# A helical minibinder against a Bacteroidota plasmid stabilization protein

Target, a plasmid stabilization protein from Bacteroidota: MGKKIIWSSNALEQLEDIHFYILFESKSIQVADKVVDKIFDSTEILKSKPEIYKLDPKKDNNDGSFRVYFVYDYMISYRITPENIQILRIRHTSRKPKNF

Starting binder, 82 residues: MTERERYLAMLQKIKNEINAKPSLSPEEIRGYHEEVHGIHLEAIHNPEVTEDEKIEIFGRVLELVGLLFAKDPEVFLEIISQ

The predicted pose of the binder on its target:
């Protein structure tokens, strides 16, 4: 039996924004819904294999608990705790300008 | 009434109103979108709502977004672009 998936409020807010963005760009509710569903479904494997994905390279002093992976062009950041898998944020990889 | 039941009832009322109207004006679409978005934001920050309940409510929020889009896709896209 695996760990429970906990979505941060930040991640759920970002997921709503992603849905709107895809709807605006694709003009298709079916595409927008499919991407969101794919992101939700992608977290299922973390329940049994929480360490399957690489360490977050931007997390200083990472004890092995902060990890990232991709679904389409979206990077999902998560944290492994003793009790749970916490989905911390979801960001589109090409929407992060180099000049931040 | 639990907070889950309250949010789901609010979303169901909005769904019934949308379905009862053969068309929606741009102001009606904007108003319903703002209500649905506000319910999502309130629910995800409410400590009385469990994690599984937040996901359930979000699914209903996305269902209503789909209904609003179907009423007038061009108007809805204009609204979310602002």
């Amino acid at each position: 039996m695996g760990k429970k998936i906990i979505w941060s409020s930040n991640a759920l807010e970002q997921l709503e924004d992603i849905h709107f963005y895809i709807l605006f760009e694709s003009k298709s509710i079916q595409v927008a819904d499919k991407v969101v569903d794919k992101i939700f479904d992608s977290t299922e494997i973390l329940k049994s294999k929480p360490e399957i994905y690489k360490l977050d390279p931007k997390k200083d002093n990472n004890d092995g608990s902060f990890r990232v992976y991709f679904v389409y062009d979206y990077m999902i950041s998560y944290r492994i705790t003793p009790e749970n898998i916490q989905i911390l944020r979801i960001r589109h990889t090409s929407r992060k300008p180099k000049n931040f | 009434m639990t907070e889950r039941e309250r949010y789901l009832a609010m979303l169901q009322k909005i769904k019934n109103e949308i379905n009862a109207k053969p068309s929606l004006s741009p102001e009606e679409i904007r108003g319903y979108h703002e209500e649905v978005h506000g319910i999502h934001l309130e629910a995800i920050h409410n400590p009385e709502v469990t994690e599984d309940e937040k996901i359930e409510i979000f699914g209903r929020v996305l269902e209503l977004v789909g209904l609003l889009f179907a009423k007038d896709p061009e108007v809805f896209l204009e609204i979310i672009s602002q």

The site ran along a target helix from S9 to F24, with the strand residues I6 and W7 at one end and the loop residue K27 at the other. It was largely hydrophobic, interrupted by polar residues such as E13, E16 and H19. Binder helices 2 and 3 lay along this surface, and helix 4 covered the end around target F20, L23 and F24.

Nothing here was measured: the structures were predicted, and every outcome was computed from them. Each mutant was compared with the parent, meaning the best design up to that point.

## Helix 3 along the target helix

F69->L replaced a binder ring that rested against target L23. The calculation strongly disfavored it. The leucine touched target I29 instead, and binder H40 lost its packing and backbone hydrogen bond with target L12. Leucine kept the hydrophobic character, so the ring's reach or shape was probably what mattered.

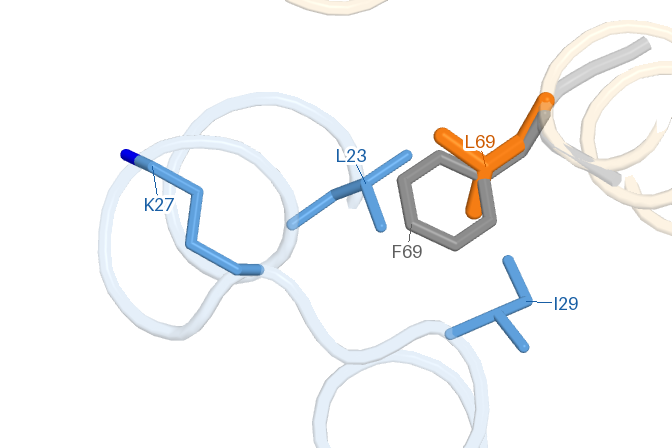
F69->L near target L23, K27 and I29, with the old side chain gray, the new one orange and target residues blue. Only one of the repeated predictions is pictured each time, with dashes for its possible hydrogen bonds; the text goes by what most predictions agree on, which may be fewer bonds.

In I55->W + V65->I, the original isoleucine sat among target W7, L12 and F40, and the valine against target F20. This pair was heavily disfavored. W55 added target L15 and I65 kept target F20, but binder F58 came off target F40, and binder H40 left target L12 and hydrogen-bonded to target E16. The bulky indole may have crowded its neighbors, although neither substitution was tried alone.

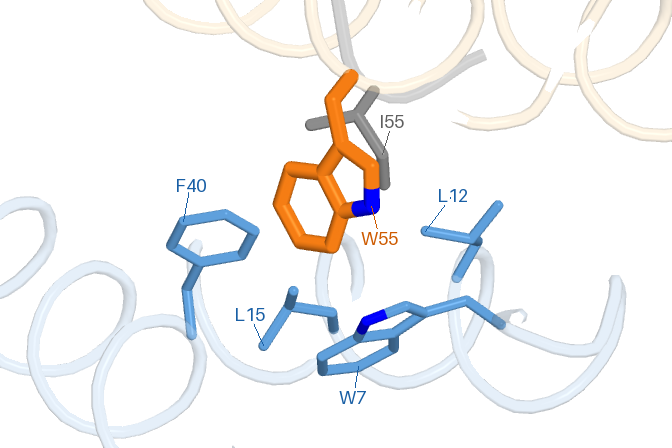
I55->W among target W7, L12, L15 and F40.

F69->I put a branched aliphatic side chain in place of the ring on target L23. It was disfavored by a wide margin, and the binder could no longer be placed reliably on the target. As with leucine, hydrophobicity apparently could not substitute for a long, flat side chain.

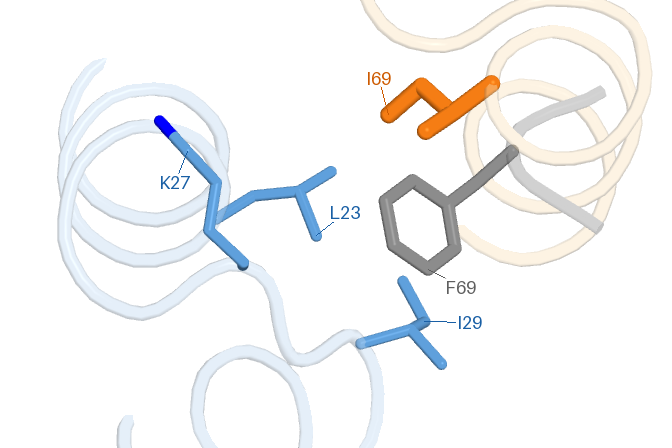
F69->I with target L23, K27 and I29.

Near the other end of helix 3, E51->I removed a charged side chain lying against target I6. The calculation disfavored the mutant. Isoleucine touched both I6 and W7 of the target, and the backbone of binder I44 gained a hydrogen bond to target S9, while binder H40 lost target L12. A nonpolar group may have been a poor neighbor for the strand's polar backbone.

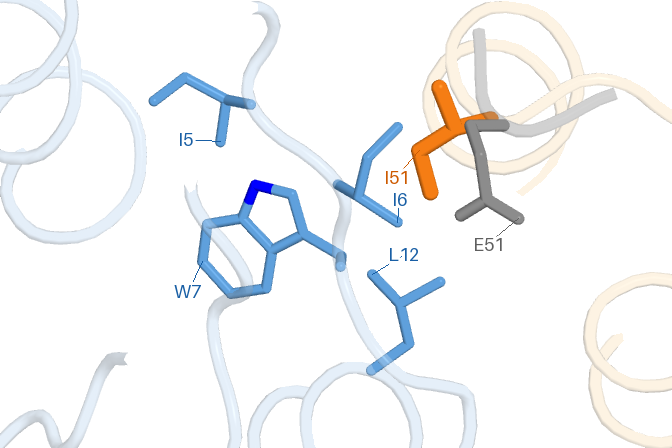
E51->I beside target I5, I6, W7 and L12.

## Helices 3 and 4 around target H19 and L23

V36->A + F76->S shrank a helix 2 residue that had no lasting target contact and removed a helix 4 ring from target L23. The calculation favored the pair, which became the parent. Neither new side chain engaged the target steadily, but binder V65 gained target H19 and binder F69 gained target K27, while binder H33 lost target F20. The helices may have settled differently, but the contacts did not show which substitution helped.

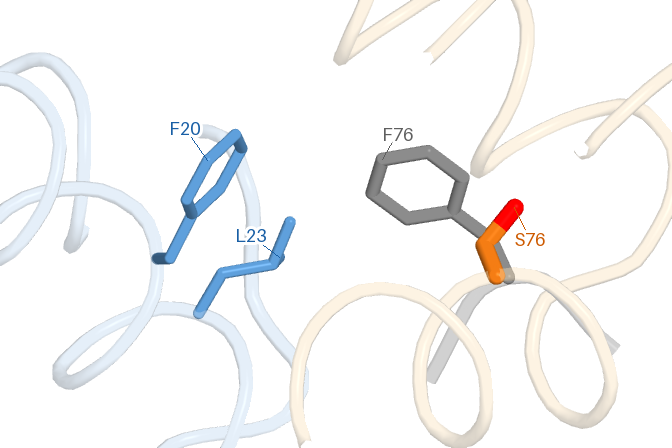
F76->S near target F20 and L23.

F69->E + L77->I changed two binder residues that shared target L23 and K27, with L77 also reaching target F24. The mutant was strongly disfavored, and no dependable model of the complex emerged. A carboxylate would be costly to bury against leucine, and the single substitutions at 69 made that position the likelier cause, though I77 could have contributed.

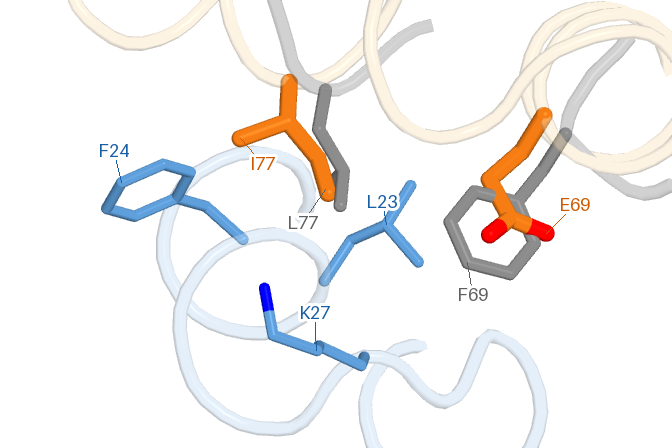
F69->E + L77->I with target L23, F24 and K27.

K54->M + L62->N altered the binder's contacts with target L12 and H19, respectively. The calculation disfavored it sharply and left the binder's placement uncertain. Asparagine may have brought an unsatisfied amide into the middle of the interface, but its effect could not be separated from the loss of the lysine.

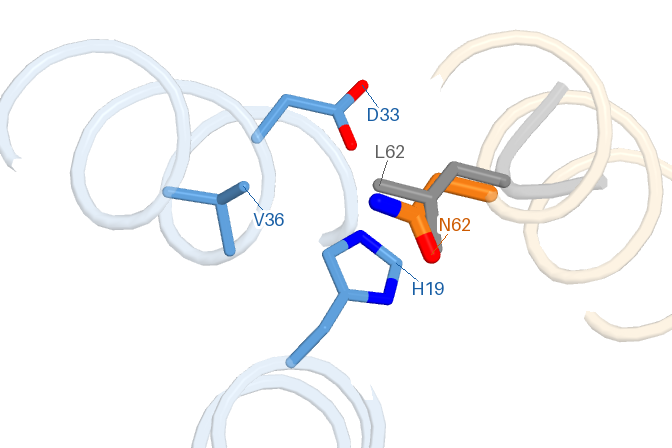
L62->N near target H19, D33 and V36.

F69->M + L77->V exchanged the side chains that together covered target L23, F24 and K27. This too was strongly disfavored. Methionine held target L23 but not K27, and valine only grazed target F24. Elsewhere, binder H40 and E51 lost hydrogen bonds to the target backbone and binder V65 left target H19, although binder H33 regained target F20 and H40 bonded to target E16. Thinner packing at this end probably let the whole binder shift.

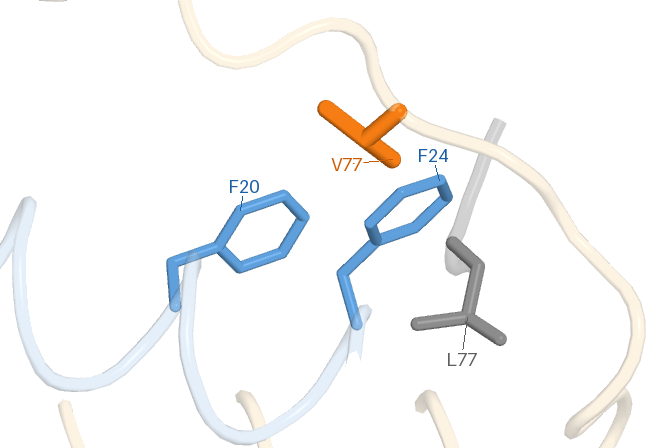
L77->V near target F20 and F24, with the old binder superimposed on the new pose.

S76->Y put a ring where the serine had made no consistent target contact. It was favored by the calculation and carried forward with A36. The tyrosine lay against target L23, and target F20 regained binder H33 while losing binder V65. Tyrosine plausibly suited this rim position because it could cover the leucine and still offer a hydroxyl to water.

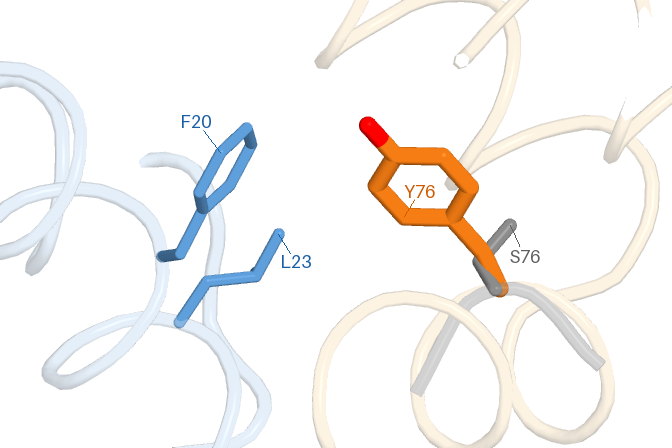
S76->Y beside target F20 and L23.

## The periphery and the target strand

K71->R swapped one positive residue for another at a binder position with no regular target partner. The calculation was indifferent, and the parent stayed. Arginine also remained clear of the target, which probably explained the result, although binder H45 picked up a hydrogen bond to target S9.

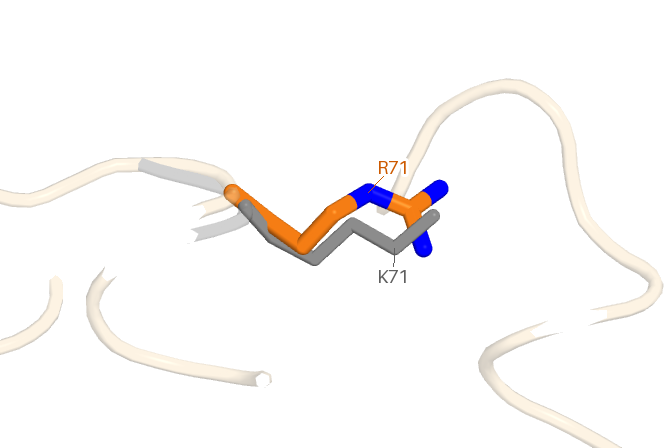
K71->R, with no target residue near enough to be shown.

K54->Q shortened and neutralized the side chain that leaned on target L12. It was neither favored nor disfavored, so lysine was retained. Glutamine only brushed target W7 and L12, suggesting that neither the lysine's charge nor its packing was essential. That pointed toward N62 in the earlier double mutant, without clearing M54.

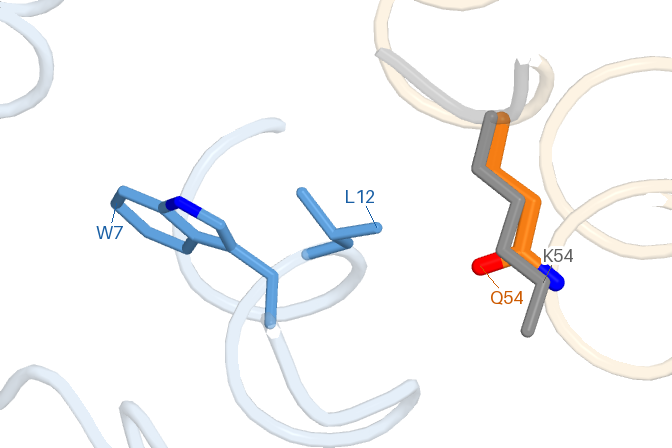
K54->Q next to target W7 and L12.

At the binder's C-terminal end, S81->Y enlarged a residue touching target F24. The mutant came out level with the parent and was not kept. Tyrosine met the same F24, binder I80 lost it, and binder H45 bonded to target S9. The new ring seemed to replace existing packing more than add to it.

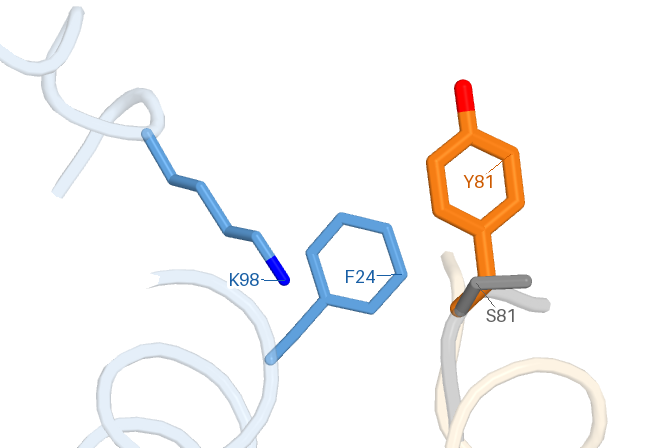
S81->Y with target F24 and K98.

E51->S trimmed the glutamate resting on target I6 to a small polar residue. The calculation favored this mutant, and it became the parent. Serine kept the I6 contact and hydrogen-bonded to the backbone of target W7. A short hydroxyl side chain probably met the strand edge more steadily than flexible glutamate, in a way that isoleucine could not.

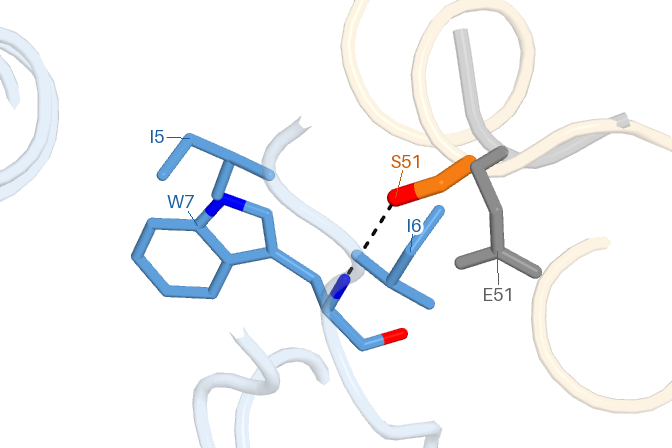
E51->S against target I5, I6 and W7.

## The helical face from target E13 to F24

L41->Y introduced a ring where the binder's leucine contacted target E13. The calculation had no clear preference, leaving leucine in place. Tyrosine still touched E13, while binder V65 regained target F20 and binder H37 lost its packing against target E16. The hydroxyl made no hydrogen bond to the target, so the larger residue apparently had little to add.

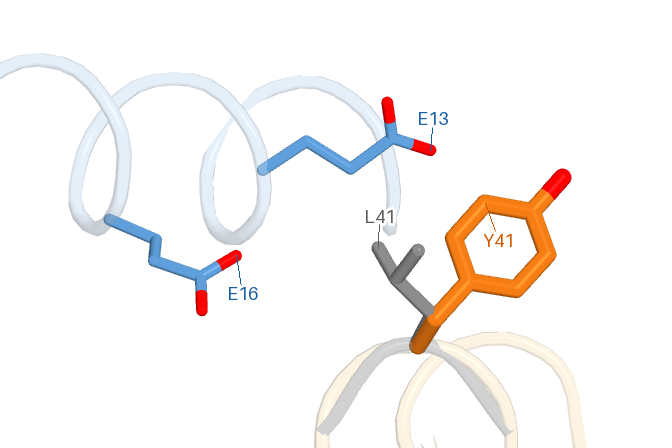
L41->Y near target E13 and E16.

Y76->R replaced the ring covering target L23 with a long, charged side chain. It was heavily disfavored. Arginine lay against target F24 instead, binder L77 lost target L23 and K27, and binder V65 lost target H19. New contacts from binder F69 to target K27 and binder I79 to target F20 did not compensate. Since serine had been tolerated here, the likely problem was arginine disturbing the hydrophobic cluster, beyond the mere loss of a ring.

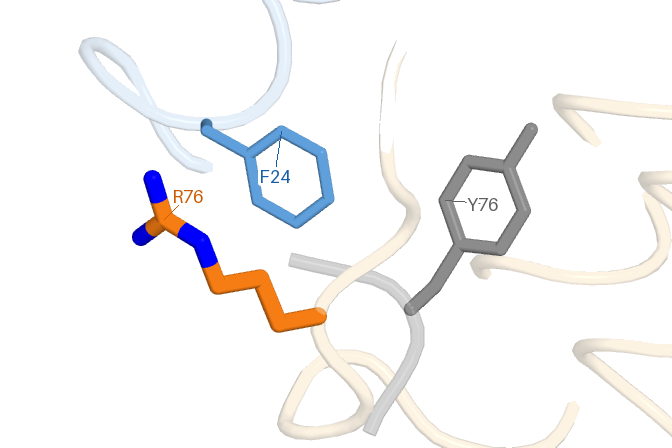
Y76->R beside target F24, with the old binder overlaid on the new pose.

A36->T + V65->Y combined a change at a position without stable target contact and one at the valine touching target H19. The result was essentially unchanged, and neither was adopted. Tyrosine reached target F20 and hydrogen-bonded to target E16, threonine stayed out of contact, and binder F69 gained target K27. However, binder H37 lost packing against target E16 and binder H40 lost its bond to target L12, so gains and losses may have canceled.

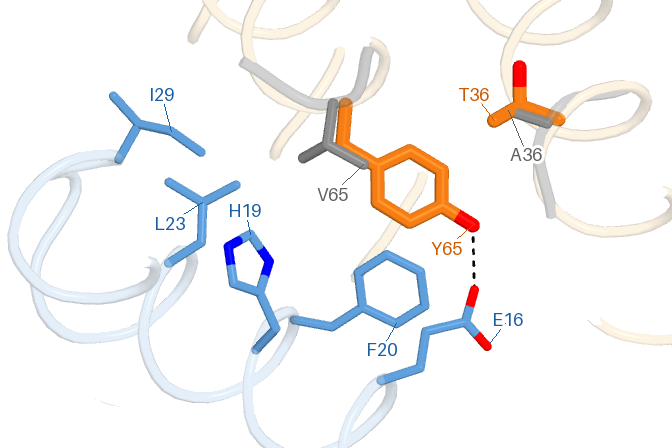
A36->T + V65->Y with target E16, H19, F20, L23 and I29.

H40->F replaced a binder histidine that lay against target L12 and E16 and hydrogen-bonded to the L12 backbone. The calculation favored neither version, and histidine stayed. Phenylalanine kept both packing partners without the bond. Binder H45 bonded to target S9 and binder F69 reached target K27, while binder H37 lost packing against target E16. Filling this space seemed to matter more than the hydrogen bond, so its loss alone probably did not explain the earlier disfavored mutants.

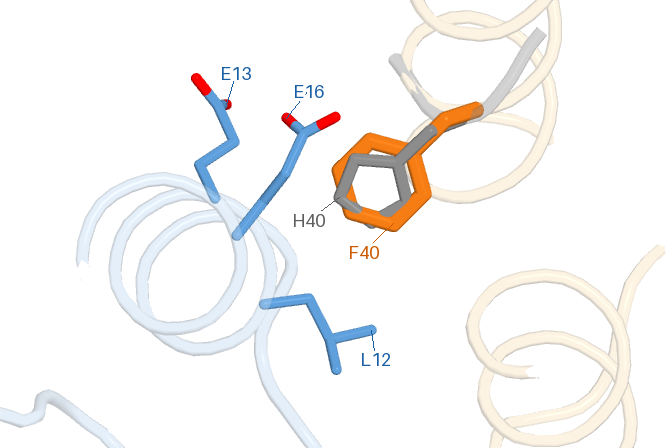
H40->F among target L12, E13 and E16.

## The strand edge at target W7

S51->T added a methyl group to the serine that touched target I6 and bonded to the target W7 backbone. It was neither favored nor disfavored by the calculation, and serine remained. Threonine preserved both interactions, and binder F69 gained target K27. This fitted the idea that a hydroxyl close to the main chain was the useful feature.

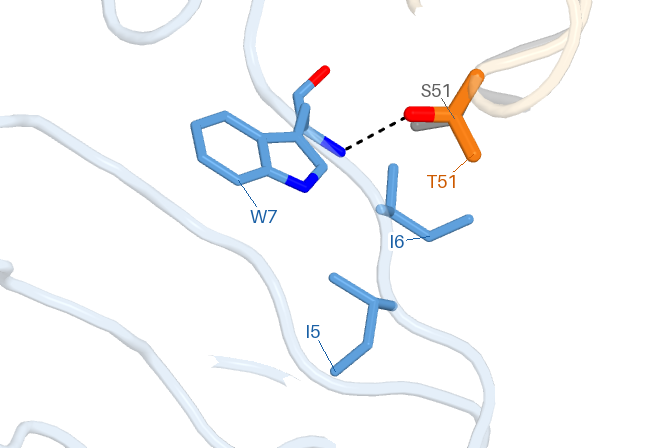
S51->T beside target I5, I6 and W7.

## The whole interface

The best design carried V36->A + E51->S + F76->Y, was strongly favored over the start, and had a confidently predicted interface.

Its sequence: MTERERYLAMLQKIKNEINAKPSLSPEEIRGYHEEAHGIHLEAIHNPEVTSDEKIEIFGRVLELVGLLFAKDPEVYLEIISQ

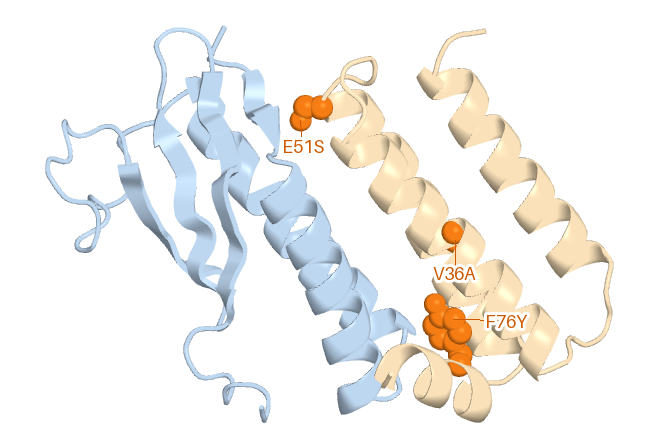
The final complex, with the target pale blue, the binder pale orange and side chains that differ from the start as orange spheres.

The predictions favored a binder with a continuous hydrophobic face along the target helix. Binder I55 and F58 covered target W7, L15 and F40, binder L62 and V65 met target H19, and binder F69, Y76, L77 and I80 surrounded target L23 and its neighbors. Phenylalanine at 69 was the clearest preference, and tyrosine was favored at 76 over serine and arginine. The case for isoleucine at 55, leucine at 62 and 77, and alanine at 36 rested only on double mutants.

At the strand edge, the predictions favored serine or threonine at binder position 51, bonded to the target W7 backbone. On helix 2, H37 bonded to target E16 and I44 covered target S9, L12 and E13, though neither was varied, while position 40 accepted histidine or phenylalanine. Larger residues at binder positions 41, 71 and 81 brought no predicted benefit. The changes to avoid were losing the ring at 69, arginine at 76 and isoleucine at 51, and, less certainly, tryptophan at 55, asparagine at 62 and beta-branched residues at 77.